The target is a JAB1/MPN/MOV34 metalloenzyme domain-containing protein from unclassified Candidatus Bathyarchaeota.

Target sequence: MILRITREQNRLLLKETRKRWPEEACGLLFGDVSGKEAVVKKVVMVRNVLESPTNFQVDPEEFLKELSKAEKEGMQFIGFFHSHPAAPQPSPTDVRYMRLWPGDIWLVISSVDYSMKAYRIVDDELAGLHVEITDE

Starting minibinder sequence: QKELSPEQIEELIEIVAEVIERLAKLLKELAEEDDGEDAEEKQARREELAIRQVQQIILNFIDSNQ

Backbone model:
């Protein structure tokens, strides 16, 4: 599976990552999922409601409201974005969260070097995804 | 495995009950607004994702009390 984001979406994600530092930046990804690709069409920046540098929680009501808005625009939920104050790799804690969301994509951006990687759980195993940045 | 005290379990139950009540109310409102041909599929997906949010709240509570 390939995750596709535009150059503008990439810039917005990096801007949010800088803006929220030293807190983790968090977001919801919506768009089209078909065959072997997920195309991000909407990024919604959200607040991590936990006072934790390592744990992630979106306000569940905000999540459902944003899901409903995206559905009205013909989009599907793709997954989450969040930043890490280290390498863009999931921690053991992150993997436990990902197991609750099988098949959904987790885009992780390093707040240190701004590299990014994407992951999902397939058959209860962590899998990396190729991230492609497109012009549109 | 991680274990919670009786006091922590009681606190978790209160948090989860409040979240479920708020999400159930919102899910009902969204279902009432939805009149499209795919309304049932959308509602089922919303309910599935709401359950996953509750599960994540529980996991976060367990992890923060370690």
């Amino acid at each position: 599976m390939i995750l596709r984001i535009t150059r503008e979406q990439n810039r917005l994600l990096l801007k949010e990552t800088r803006k929220r530092w030293p807190e983790e930046a968090c977001g919801l990804l919506f768009g089209d999922v078909s065959g072997k690709e997920a195309v991000v069409k909407k990024v919604v920046m959200v607040r991590n409601v936990l006072e934790s540098p390592t744990n992630f929680q979106v306000d569940p009501e905000e999540f459902l409201k944003e899901l409903s808005k995206a559905e009205k625009e013909g989009m599907q939920f793709i997954g989450f974005f969040h930043s890490h104050p280290a390498a863009p790799q999931p921690s053991p804690t992150d993997v436990r969260y990902m197991r609750l969301w099988p098949g959904d994509i987790w885009l992780v951006i390093s707040s240190v070097d701004y590299s990014m990687k994407a992951y999902r759980i397939v058959d209860d195993e962590l899998a990396g995804l190729h991230v492609e940045i497109t012009d549109e | 495995q991680k274990e919670l005290s009786p006091e922590q379990i009681e606190e978790l139950i209160e948090i989860v009950a409040e979240v479920i009540e708020r999400l159930a109310k919102l899910l009902k409102e969204l279902a009432e607004e939805d009149d499209g041909e795919d309304a049932e599929e959308k509602q089922a997906r919303r309910e599935e994702l709401a359950i996953r949010q509750v599960q994540q709240i529980i996991l976060n509570f367990i992890d923060s009390n370690q």

All structures and effects on binding described here come from computed models of the complex, and none is measured.

The first variant carries L30I + K42R, and predicted affinity increases over the starting design. In the binder's first helix, L30 touches target S68, whereas the branched isoleucine also reaches target L64. In the second helix, arginine 42 lies against target E71 as the lysine did, and binder R46 settles against the same glutamate. Fuller packing may explain the gain, though neither change is tested alone. Both are kept, and this design becomes the reference, the best so far, on which further changes are made and judged.

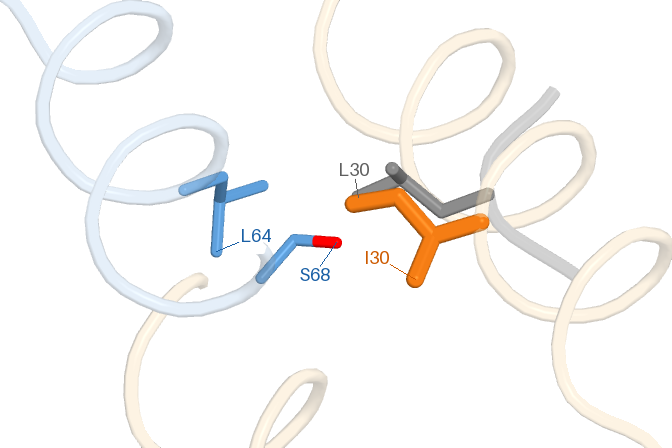
L30I beside target L64 and S68, with the old side chain in gray, the new one in orange and target residues in blue. Only one of the repeated predictions is pictured each time, with dashes for its possible hydrogen bonds; a bond that most other predictions lack is treated as absent in the text.

With E33Y + R45Q, predicted affinity falls. Binder E33 forms a salt bridge with target K72, and binder R45 with target D104, but neither neutral replacement keeps a steady contact. Lost charge pairing is the likely cost, and the reference stands.

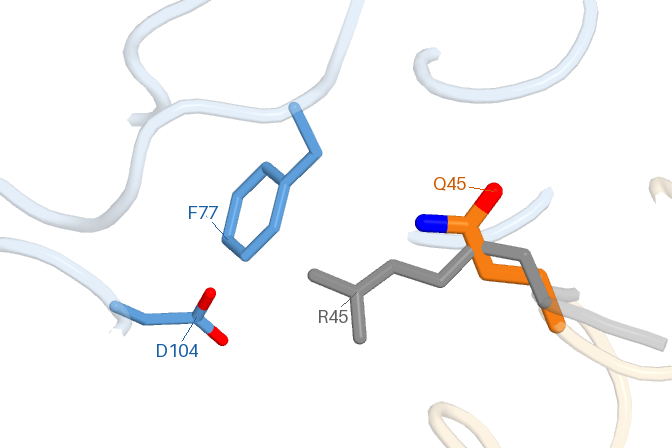
R45Q with target F77 and D104.

The pair R46Y + N60H is computed to be unfavorable. Tyrosine 46 lies along target L67, S68 and E71, but offers E71 a hydrogen bond in place of a salt bridge. Histidine 60 stays against target L50 and Y97 while losing the asparagine's hydrogen bonds to Q57, Y97 and the backbone of F56. New polar contacts elsewhere apparently do not compensate, and neither change is kept.

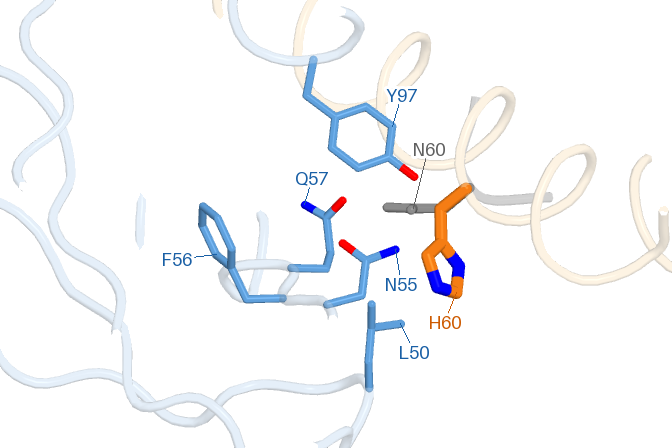
N60H among target L50, N55, F56, Q57 and Y97.

R46Q + Q56F is expected to reduce affinity. Glutamine 46 hydrogen-bonds to target E71 but gives up the arginine's salt bridge and its contact with target L67. At binder position 56, phenylalanine meets target F56 and Y97, but it no longer touches L100 and cannot reproduce the glutamine's hydrogen bonds to W101 and the F56 backbone. Either set of losses could be responsible, and both changes are dropped.

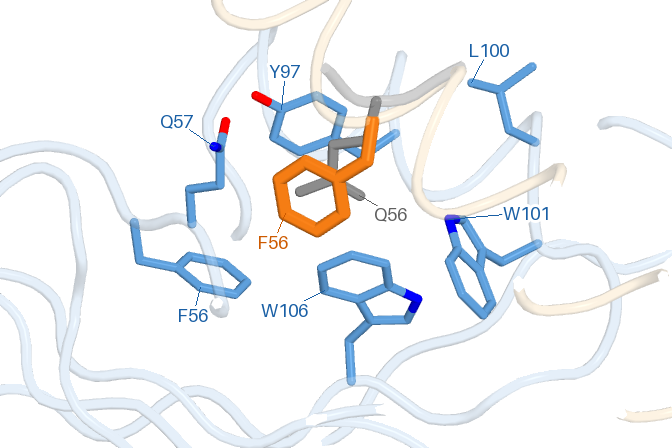
Binder Q56F with target F56, Q57, Y97, L100, W101 and W106.

When L49H + R52M is introduced, predicted affinity decreases sharply. Histidine 49 touches the same target aromatics as the leucine, F63, F77 and W101, so the difficulty may be the placement of a polar ring in hydrophobic surroundings. Methionine 52 remains on target W101 but loses the arginine's contact with P102 and salt bridge to D104. The two effects cannot be separated, and the reference is retained.

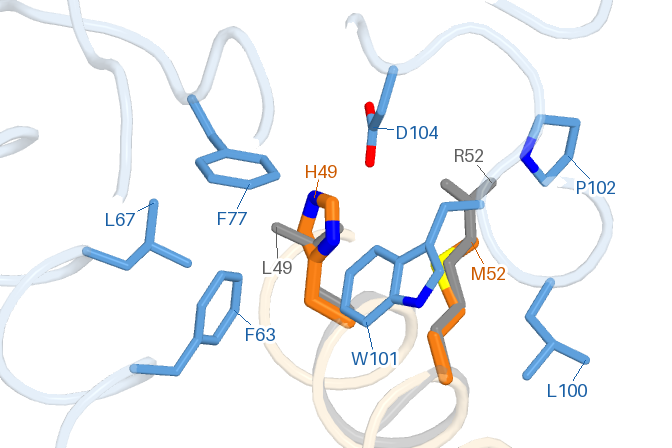
L49H + R52M near target F63, F77, W101, P102 and D104.

R22D + R52K leaves predicted affinity about where it was. Lysine 52 preserves the contact with target W101 and the salt bridge to D104, as suits a conservative replacement. Aspartate 22 exchanges a salt bridge with target E61 for a close approach of like charges. The contacts do not explain why this costs so little, although solvent may screen the repulsion. The variant is not adopted.

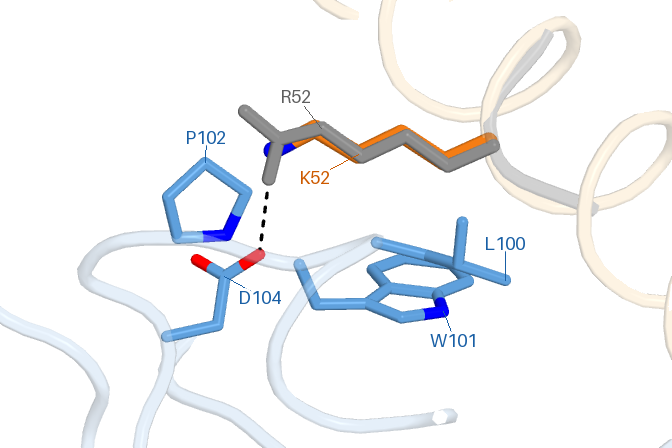
R52K beside target L100, W101, P102 and D104.

The variant R42G + R45E is predicted to diminish binding greatly. Glycine removes the side chain that rested on target E71, and it generally destabilizes helices. Glutamate 45 loses the salt bridge to target D104 and brings its negative charge close to E71. This acidic part of the target seems poorly matched by a binder that sheds positive charge, and the arginines stay.

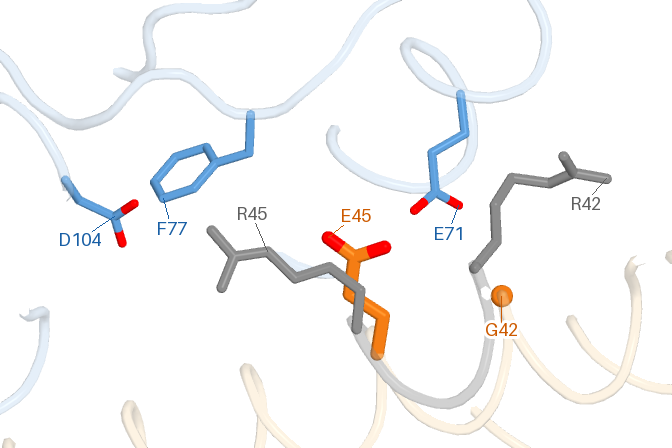
R42G + R45E with target E71, F77 and D104.

For R42L + R46H, predicted affinity decreases. Leucine 42 only grazes target E71, while histidine 46 keeps contact with target L67 and E71 but replaces the salt bridge with a hydrogen bond. The bridge between binder R45 and target D104 also disappears. Weaker charge complementarity is again a reasonable inference, and the reference is unchanged.

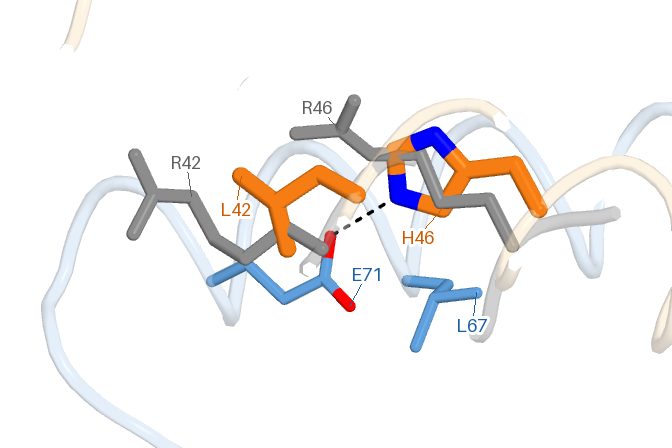
R42L + R46H next to target L67 and E71.

A50D + R52Y is computed to be strongly unfavorable and is discarded. The binder cannot be placed on the target with confidence, so the new contacts are unknown. In the reference, the small binder A50 sits against target L64, where a carboxylate would probably be costly to bury. Tyrosine 52 would also forfeit the salt bridge to target D104, and its bulk may play a part.

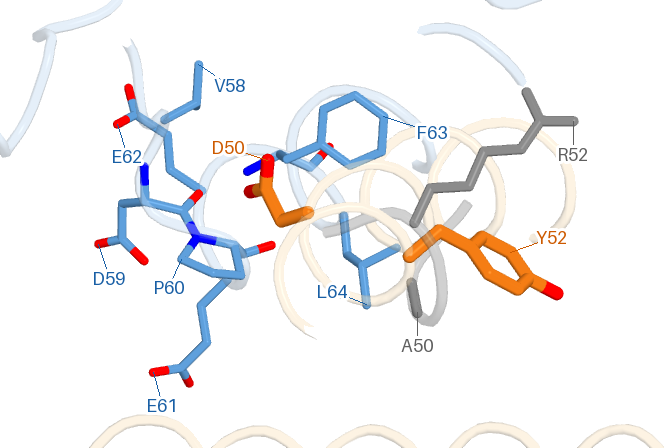
A50D + R52Y, with the variant laid onto the reference pose, beside target residues V58 to L64.

With R52S + Q56M, predicted affinity rises. Serine 52 gives up the arginine's contacts with target P102 and D104, but stays against W101 and hydrogen-bonds to the backbone of L100. Methionine 56 trades the glutamine's hydrogen bonds for nonpolar contact with target F56, Y97, L100 and W101. Its flexible chain may fit this cluster better than the rigid phenylalanine tried earlier, which reached neither L100 nor W101. Binder N60 also gains a hydrogen bond to target N55. The credit belongs to the pair, and both changes enter the new reference.

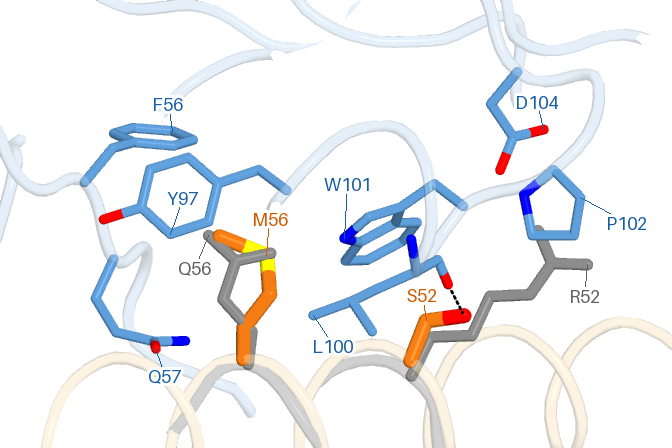
R52S + Q56M among target F56, Y97, L100, W101, P102 and D104.

R46V + Q55Y is expected to reduce affinity substantially. Valine 46 still touches target L67 but is too short to reach E71, from which binder R42 also withdraws. Tyrosine 55 rests on target L100 as the glutamine did, yet binder M56 and L59 both lose that leucine. The variant may suffer both from releasing E71 and from crowding around L100, and it is set aside.

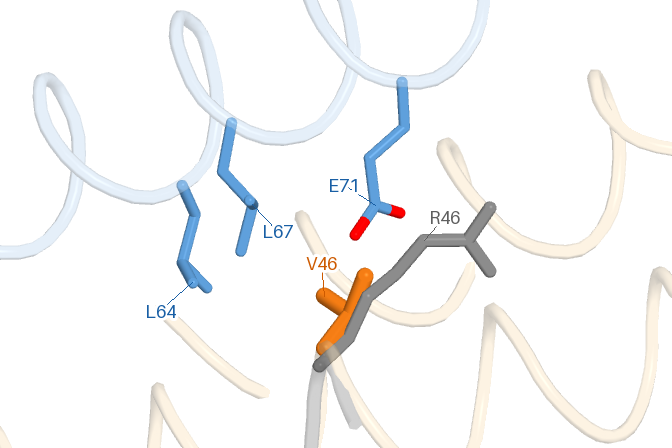
R46V with target L64, L67 and E71.

Under L27F + D63E, predicted affinity falls. Each position keeps its partner: phenylalanine 27 touches target L64, and glutamate 63 forms the salt bridge to target R96. Binder L23 loses L64, perhaps displaced by the larger ring, but other contacts appear, so the cause is unclear. Neither change is carried forward.

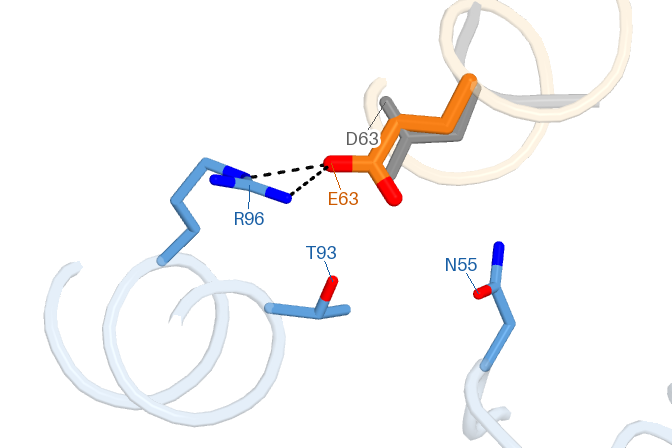
D63E near target N55, T93 and R96.

E3P + L49Y has little effect on predicted affinity. Binder position 3 lies in a loop and makes no lasting target contact with either residue. Tyrosine 49 keeps target F63, F77 and W101 and adds L67, while binder R45 loses its bridge to target D104. The site appears to have room for a large aromatic side chain, though without net benefit here, and the reference keeps E3 and L49.

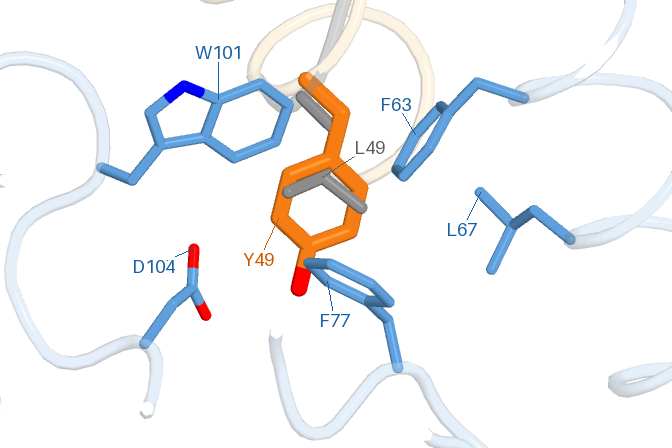
L49Y among target F63, L67, F77, W101 and D104.

The combination L27W + L59Y is predicted to diminish binding. Tryptophan 27 stays on target L64, but the adjacent binder L26 loses target E61. Tyrosine 59 retains target R96 and Y97 while losing L100, and the salt bridge from binder D63 to R96 breaks. Both rings may disturb their neighbors where leucine already fits, and the leucines remain.

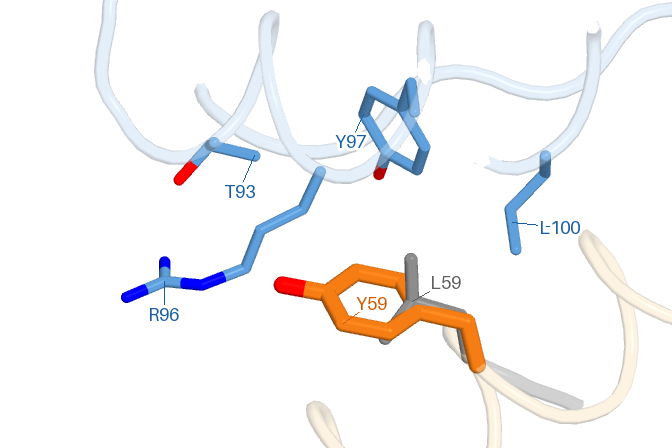
L59Y beside target T93, R96, Y97 and L100.

With R42E + R45K, predicted affinity falls steeply. Glutamate 42 puts a negative charge near target E71, and lysine 45, although positive, does not maintain the arginine's bridge to target D104. Further losses include the links from binder E33 to target K72, binder L49 to target W101, and binder S52 to the target L100 backbone. Repulsion and the shorter reach of lysine plausibly both contribute. The reference stands.

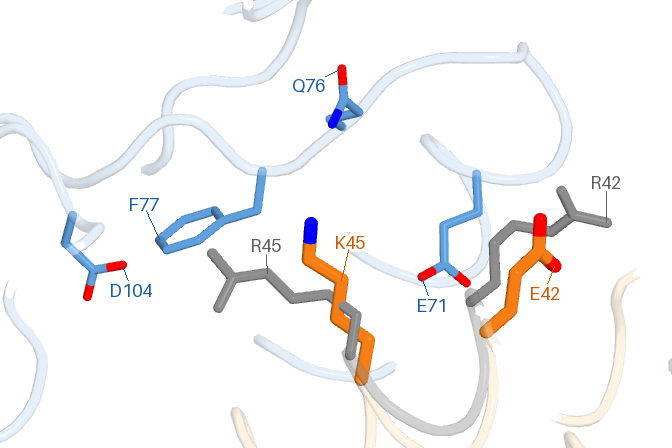
R42E + R45K with target E71, Q76, F77 and D104.

R45E + I57L is computed to be unfavorable. Glutamate 45 loses target D104 and finds no stable partner. Leucine 57 preserves the backbone hydrogen bond to target Q57 and adds contact with that residue. The charge reversal is the more likely cause, in line with the other replacements of R45, but it is not isolated, and both changes are dropped.

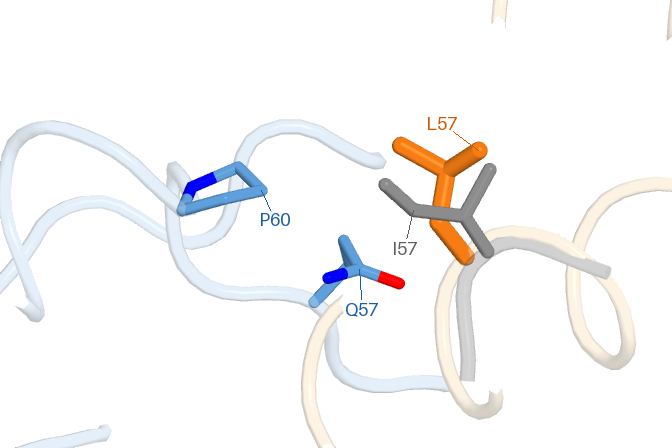
I57L next to target Q57 and P60.

For L26I + L49A, predicted affinity decreases markedly. Isoleucine 26 touches target E61, L64 and K65 just as the leucine does. Alanine 49 still meets target F63 and W101 but no longer reaches F77, and binder R45, R46 and I57 also lose interactions. An underfilled hydrophobic site is a plausible explanation, though position 26 may contribute. The variant is not kept.

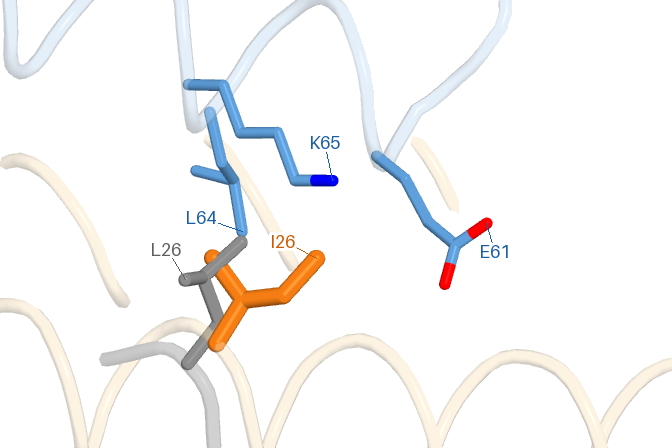
L26I with target E61, L64 and K65.

The best design overall combines L30I + K42R + R52S + Q56M. Its interface is modelled with confidence, and its predicted affinity is far higher than that of the starting design.

Final sequence: QKELSPEQIEELIEIVAEVIERLAKLLKEIAEEDDGEDAEERQARREELAISQVQMIILNFIDSNQ

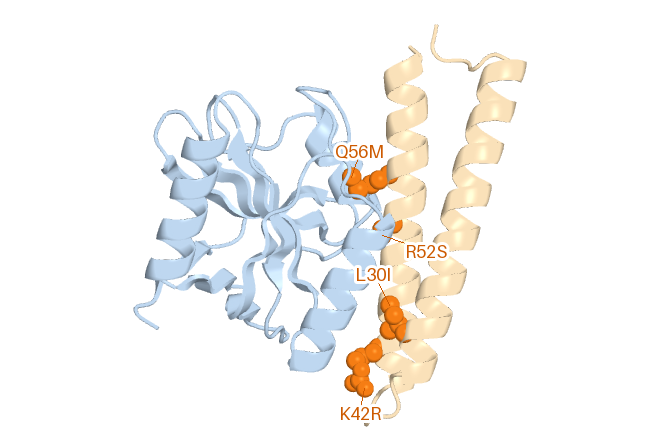
The whole final complex, with the target in pale blue, the binder in pale orange and the side chains that differ from the start as orange spheres.

The predictions favor a binder whose second helix covers the target's aromatic surfaces with well-fitted nonpolar side chains, although every preference is inferred from paired changes. Binder position 49 is best served by a sizeable hydrophobic residue against target F63, F77 and W101, with leucine and tyrosine both accommodated. Methionine 56, together with a small hydrogen-bonding serine at 52, suits the region around target Y97, L100 and W101, which binder L59 helps to cover. On the first helix, the aliphatic L23, L26, L27 and I30 surround target L64.

Around this core, the models favor arginines at binder positions 42, 45 and 46, facing target E71 and D104. They also retain acidic residues at 33 and 63 for target K72 and R96, and the amides Q53 and N60 for hydrogen bonds around target Q57. The charge at binder position 22 appears less important. The features to avoid are those that accompany lower predicted affinity: neutral or acidic replacements for the three arginines, histidine or alanine at 49, aspartate at 50, histidine at 60, and bulky rings at 27, 52, 55, 56 or 59.